# A minibinder against a bacterial DUF4258 domain-containing protein

## The covered surface

The binder covers a largely helical face of a bacterial DUF4258 domain-containing protein, together with neighbouring loops and a short strand. Exposed leucine, proline and valine side chains lie among polar and acidic residues. The 94-residue minibinder meets this surface mainly with the face of a β-sheet. All structures here are computed, and every effect on binding is a prediction drawn from them, not a measurement.

Target sequence: MKAPKLGRQELLNRVSLALTTGEYRILPHARQRCSERDVSLPDIEVVLEQGHHVPRRDRYDERLFNWSYCFEGQSVDGMPLRVIVAFEGWMLVVTVVRLGGGLEG

Starting binder sequence: GLLIILTIKLKDGNRFYVIFRTLPIGGDNKLLVNVRIFRYAKGNPDYFYSLREIVPRNEDEKIKEILEDAIKLALELVKDDAEEVKLKIFNANQ

Backbone model:
């Protein structure tokens, strides 16, 4: 049986708490993407704090046996990013996508 | 809440960060204040300093003191290697 999807308010509460405490982990795939795209940890935090949830991009992740949730916003310096998070006790940053065409297509 | 990000760029190209964040709690009468100082690397961050404190919402001087102490510590950690210091302030909707 699949884990239930978090409601919007519970999702936002969990993200906010993780950001305030710093208690989250960046998974290996996301770390590699950050290195490739010159994305820093503050950029991820700004997107999760100041950006918006994009429910249509939420997906059930069979590897995690749980839902992933999509947030989009701008980095510290205004570069548009997509940040995917999931929860396994802690908040996990699953991947990061740099948007915006040839800097993002 | 309040989010402040201090970025200290070093002469060798490395960066130190101070993240200062507040979250209203207790029916908005208190703030959970978190300060983290770290260097971003390929792994998960290793924090040189991490503080979590609950402060009455109307004690602005205490909040200012926490922020000033964190900035002072970060500058002490980098000593004279700092090349550029940038500060950004973000306000979250309450």
């Amino acid at each position: 049986m699949k884990a239930p999807k978090l409601g919007r308010q519970e999702l936002l509460n969990r993200v906010s708490l993780a950001l305030t405490t710093g208690e989250y982990r960046i998974l290996p795939h996301a770390r590699q993407r950050c290195s490739e795209r010159d994305v820093s940890l503050p950029d991820i935090e700004v997107v999760l704090e100041q950006g918006h949830h994009v429910p249509r991009r939420d997906r059930y992740d069979e590897r995690l046996f749980n839902w992933s949730y999509c947030f989009e916003g701008q980095s510290v310096d205004g570069m548009p990013l997509r940040v995917i998070v999931a929860f396994e006790g802690w908040m996990l940053v699953v991947t990061v996508v740099r948007l915006g065409g040839g800097l993002e297509g | 809440g309040l989010l402040i990000i201090l970025t200290i760029k070093l002469k060798d190209g490395n960066r130190f960060y101070v993240i200062f964040r507040t979250l209203p709690i207790g029916g908005d009468n208190k703030l959970l204040v978190n300060v983290r100082i770290f260097r971003y690397a390929k792994g998960n961050p290793d924090y040189f300093y991490s503080l979590r404190e609950i402060v009455p919402r109307n004690e602005d001087e205490k909040i200012k003191e926490i922020l000033e102490d964190a900035i002072k510590l970060a500058l002490e950690l980098v000593k004279d290697d700092a090349e550029e210091v940038k500060l950004k302030i973000f306000n979250a909707n309450q």

At the outset, binder Ile5, Tyr17 and Phe38 gather around target Pro42, while binder Leu23, Leu32 and Asn34 cover target Thr20. Binder Arg21 and Arg36 form salt bridges with target Glu45. Each step makes an edit to the binder and is compared with the working design, the best one so far.

## The loop after strand 3 and the face of strand 5

The first step, Y40H, replaces a loop tyrosine that rests on target Leu41. The result is a large predicted gain, and the edit enters the working design. His40 lies against target Ser40 instead. Elsewhere, binder Leu23 reaches target Leu17, and binder Arg21 loses its hydrogen bond to the backbone of target Leu19. The smaller polar ring may suit the serine's surroundings and let the sheet settle differently.

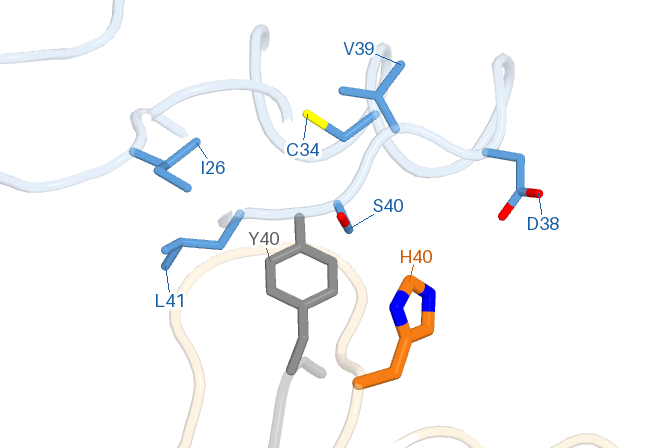
Y40H near target Asp38, Ser40 and Leu41, with the old side chain in gray, the new one in orange and target residues in blue. Throughout, dashed lines are the polar contacts of just the one model drawn; the text counts only contacts that most of the models share.

F90Y adds a hydroxyl to a strand 5 ring that contacts target Val46 and Gln50. Predicted affinity is higher, and the edit is kept. Tyr90 retains both partners, binder Asn44 gains contact with target Arg25, and binder Lys88 loses its salt bridge to target Asp77. A hydroxyl may suit this partly polar site, although no new hydrogen bond appears to explain the gain.

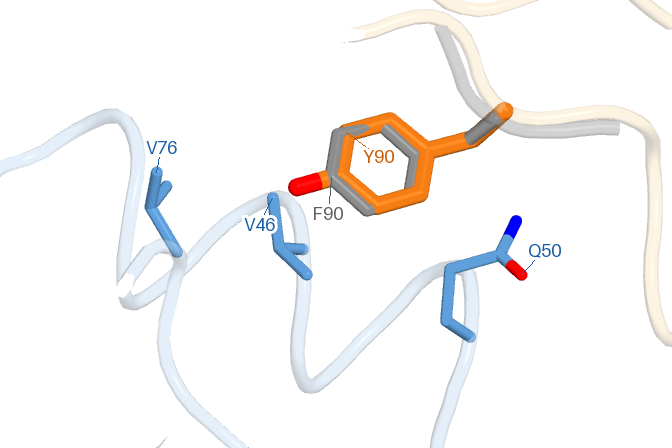
F90Y with target Val46, Gln50 and Val76.

P45D puts an aspartate in place of a loop proline that leans on target Leu41. The edit is predicted to weaken binding greatly and is discarded. Asp45 only grazes the leucine, binder Lys42 leaves target Ser35, and binder Asn44 loses target Arg25 and its hydrogen bond to the Ile26 backbone. Proline probably supplies both a nonpolar surface and the rigidity that positions this loop.

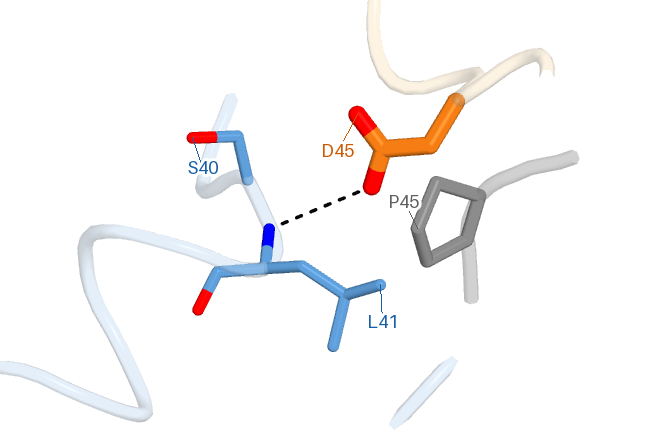
P45D near target Ser40 and Leu41, with the old binder laid onto the new pose.

K42E reverses the charge of a residue in the same loop that touches target Ser35. The modelled interaction gets stronger, so the working design now carries Y40H/F90Y/K42E. Glu42 keeps the contact and adds a hydrogen bond to the serine, the likely source of the gain. Nearby target Arg31 may also favor an acid over a lysine, though no salt bridge is seen.

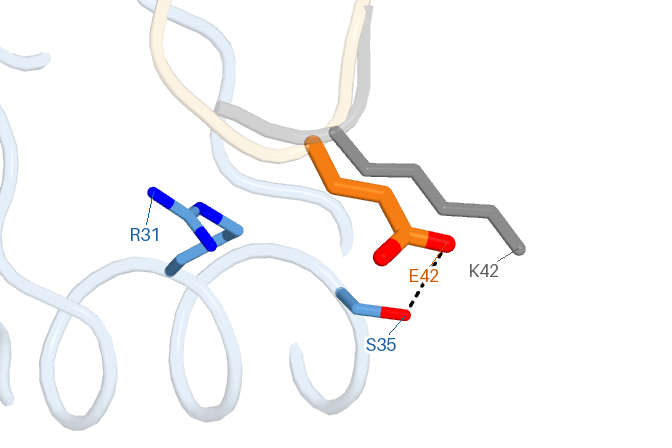
K42E with target Arg31 and Ser35.

K88H exchanges a strand 5 lysine that lies against target Val76. The edit is predicted to be neutral and is not adopted. His88 still touches the valine, while binder Lys86 loses its salt bridge to target Asp77, which suggests that this charge pair contributes little.

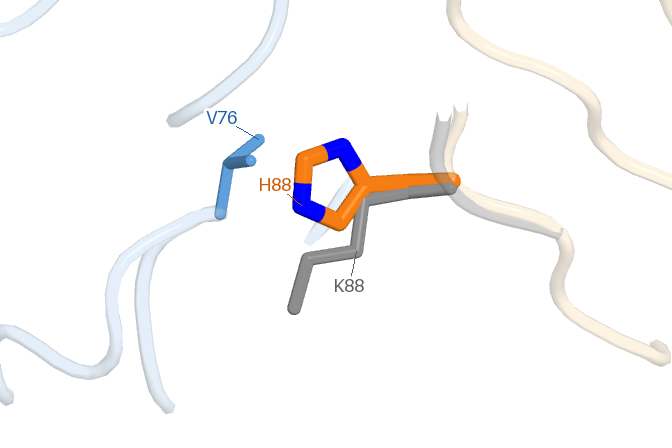
K88H beside target Val76.

## The surface from target Leu41 to Gln50

I5M alters a strand 1 isoleucine seated on target Pro42. A large predicted loss follows, and Ile5 stays. Met5 reaches target Val46 as well as Pro42, and binder Arg36 gains target Gly22, but binder Phe38 loses its contact with Pro42. The longer side chain may disturb the close fit around the proline, so extra contacts need not mean a better interface.

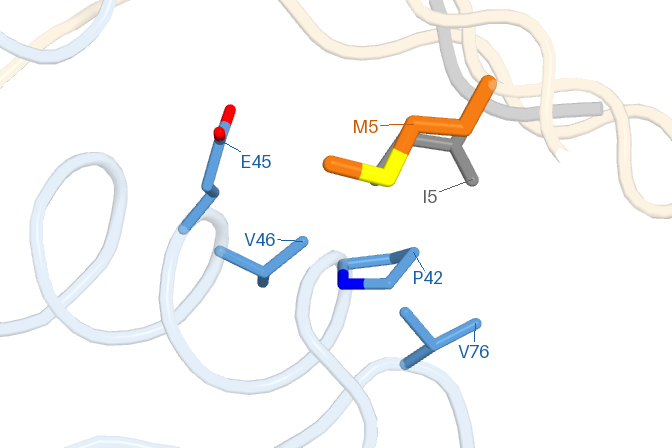
I5M with target Pro42, Glu45, Val46 and Val76.

Q94N shortens the binder's C-terminal residue, which has no lasting contact with the target. Predicted affinity is essentially unchanged, and the glutamine remains. Asn94 merely brushes target Gln50, probably too lightly to matter.

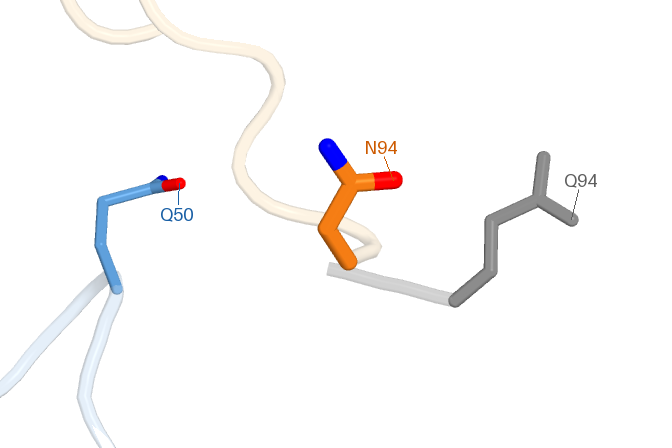
Q94N near target Gln50.

Y47E replaces a loop tyrosine that likewise makes no persistent target contact. The edit is predicted to be strongly deleterious and is dropped. Glu47 does not engage the target either, yet binder Arg36 loses its hydrogen bond to the target Leu19 backbone. Binder Phe38 also parts from target Pro42, and binder Asn44 from target Arg25. The tyrosine may brace the binder's own contact residues from behind.

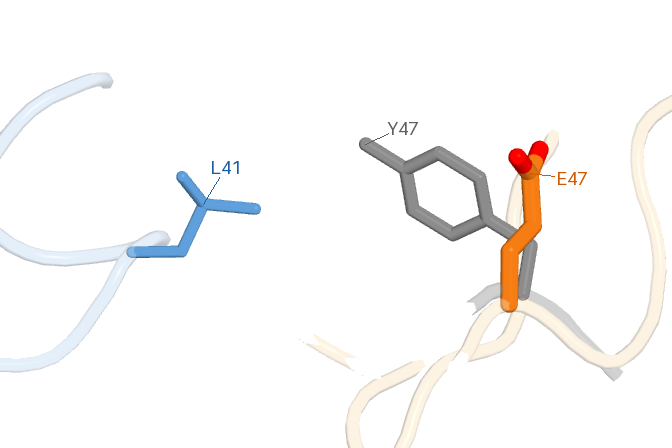
Y47E near target Leu41.

L3M changes a strand 1 leucine that touches target Glu49. The modelled interaction is about as strong as before, and the edit is set aside. Met3 keeps Glu49 and also reaches target Val46, an addition that apparently counts for little.

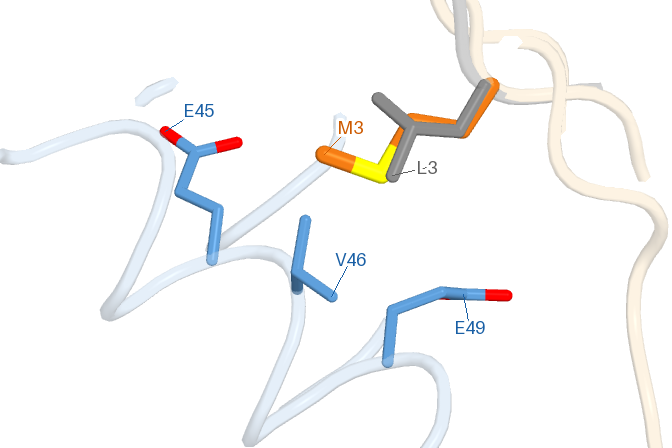
L3M with target Glu45, Val46 and Glu49.

## Outlying positions and the end of strand 5

D60E lengthens an acidic residue in the binder's helix that has no steady partner on the target. There is no appreciable predicted effect, and Asp60 is retained. Glu60 also stays clear of the target and carries the same charge.

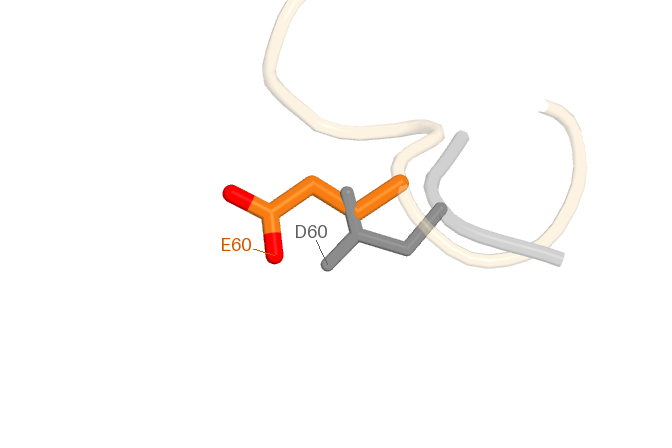
D60E, with no target residue close enough to be drawn.

K9R swaps a strand 1 lysine, also out of contact, for another basic residue. The edit is predicted to be neutral and is not carried forward. Arg9 finds no target partner, which probably explains the indifference.

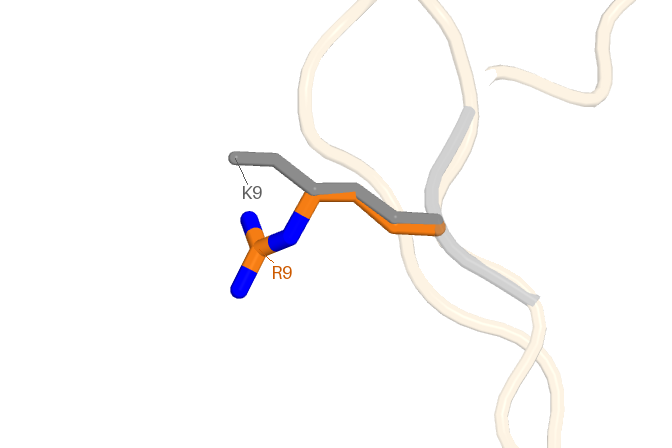
K9R, with no target residue within drawing range.

N91A trims a strand 5 asparagine whose backbone forms a hydrogen bond with target Gln50. Predicted affinity holds level, and the working design is unchanged. Ala91 makes the same bond, as expected for a main-chain interaction.

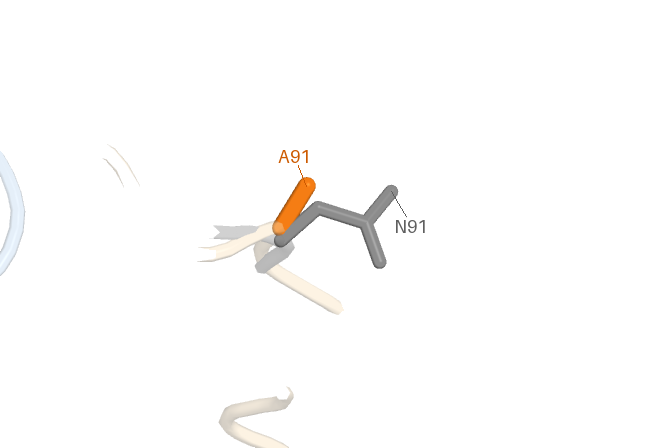
N91A, with no target residue near enough to show.

N91L puts a bulky nonpolar side chain in place of that same asparagine. Again there is no predicted gain or loss, and Asn91 stays. The backbone bond to target Gln50 persists with leucine too, so side-chain identity seems unimportant here.

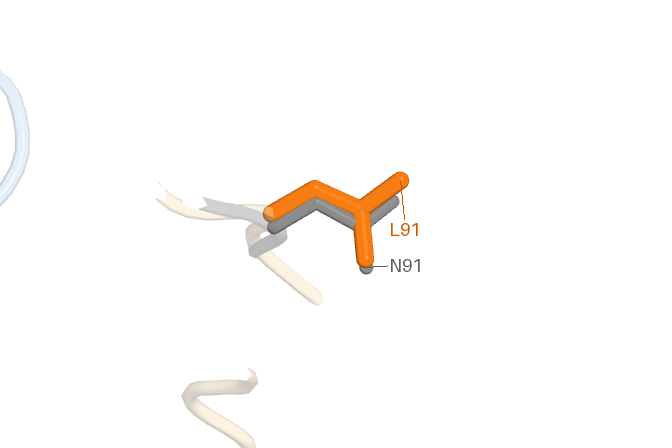
N91L, with no target residue close enough to appear.

## The rim of the interface

N44E replaces a loop asparagine that contacts target Arg25 and Ile26 and hydrogen-bonds to the Ile26 backbone. Predicted affinity is lower, and the edit is rejected. Glu44 keeps a hydrogen bond to that backbone but loses the close fit against both residues, and it forms no salt bridge with Arg25. The shorter, neutral amide probably sits better against this strand.

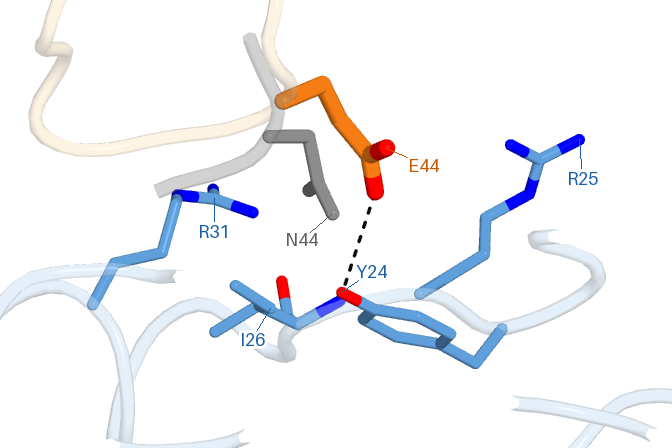
N44E with target Tyr24, Arg25, Ile26 and Arg31.

E42L removes the glutamate that touches and hydrogen-bonds to target Ser35. The edit is predicted to weaken binding, so Glu42 stays. Leu42 keeps the contact but cannot make the bond. Both lysine and leucine touch the serine without bonding to it and both fare worse than glutamate, which points to the polar interaction as the useful feature.

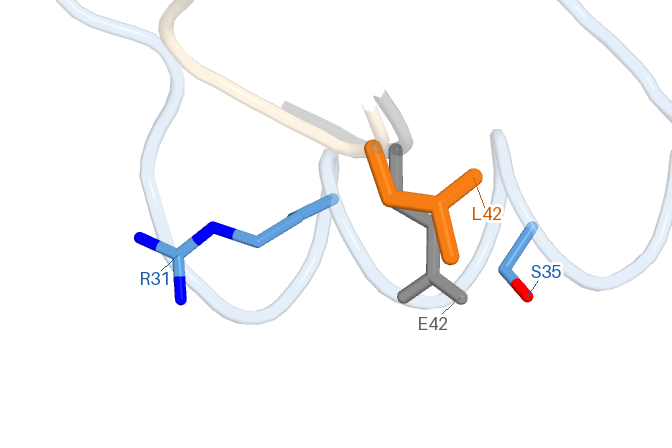
E42L with target Arg31 and Ser35.

L3V shortens the leucine beside target Glu49. The edit is predicted to be neutral, and Leu3 is retained. Val3 still touches Glu49, and the backbone of binder Asn93 gains a hydrogen bond to that residue. With leucine, methionine and valine performing alike, the position appears tolerant of nonpolar side chains of different sizes.

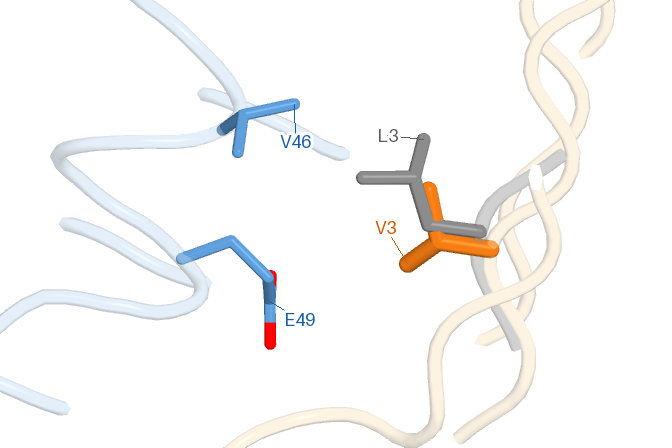
L3V with target Val46 and Glu49.

R52Q neutralizes a strand 4 arginine that lies against target Thr21 and forms a salt bridge with target Glu23. The modelled interaction gets weaker, and the edit is not kept. Gln52 only skims target Thr20 and Thr21. A new hydrogen bond from binder Asn34 to the target Thr20 backbone apparently fails to make up for the arginine's reach and charge.

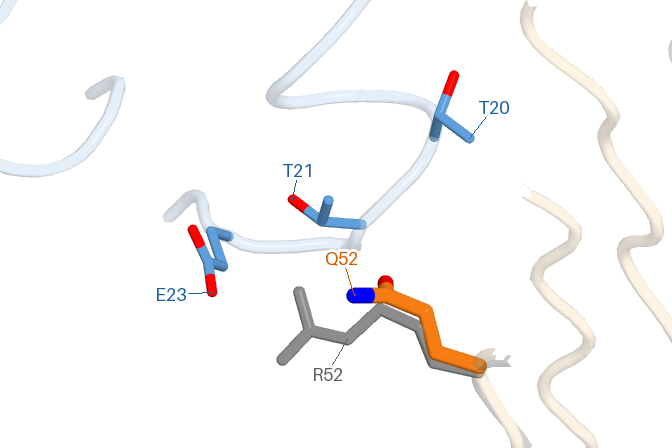
R52Q with target Thr20, Thr21 and Glu23.

## The whole interface

The best design overall carries Y40H/K42E/F90Y. It shows a large predicted gain over the starting binder, and its interface is modelled with confidence.

Final binder sequence: GLLIILTIKLKDGNRFYVIFRTLPIGGDNKLLVNVRIFRHAEGNPDYFYSLREIVPRNEDEKIKEILEDAIKLALELVKDDAEEVKLKIYNANQ

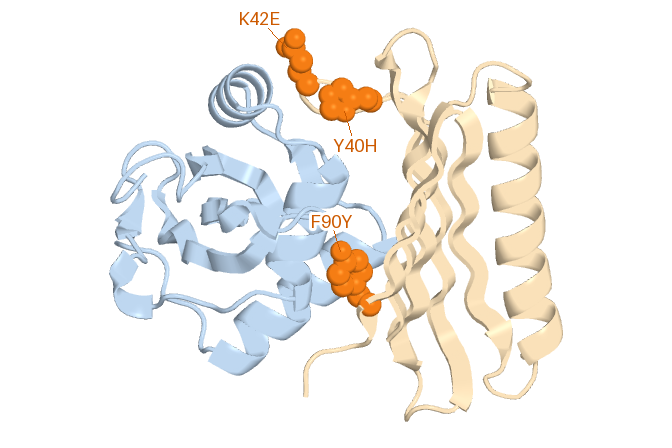
The final complex, with the target in pale blue, the binder in pale orange and the side chains that differ from the start as orange spheres.

## What this target wants from a binder

The predictions favor a close nonpolar fit over target Leu41 and Pro42, supplied by binder Ile5, Tyr17, Ile19, Phe38 and Pro45. In the adjoining binder loop, they favor histidine over tyrosine at 40, a glutamate at 42 that bonds to target Ser35, and a compact amide at 44 against target Arg25 and Ile26. Binder Tyr47 appears to matter indirectly. Over target Val46 and Gln50, tyrosine is preferred to phenylalanine at binder position 90.

Basic side chains complement the acidic residues around this core. Binder Arg52, paired with target Glu23, is favored over glutamine. Binder Arg21 and Arg36 meet target Glu45, and binder Leu23, Leu32 and Asn34 cover target Thr20, although these positions are untested by edits.

Binder positions 3, 9, 60, 88, 91 and 94 tolerate the replacements tried, with no predicted benefit. The predictions argue against methionine at 5, lysine or leucine at 42, loss of the arginine at 52, and acids at 44, 45 or 47, even though an acid is favored close by at 42.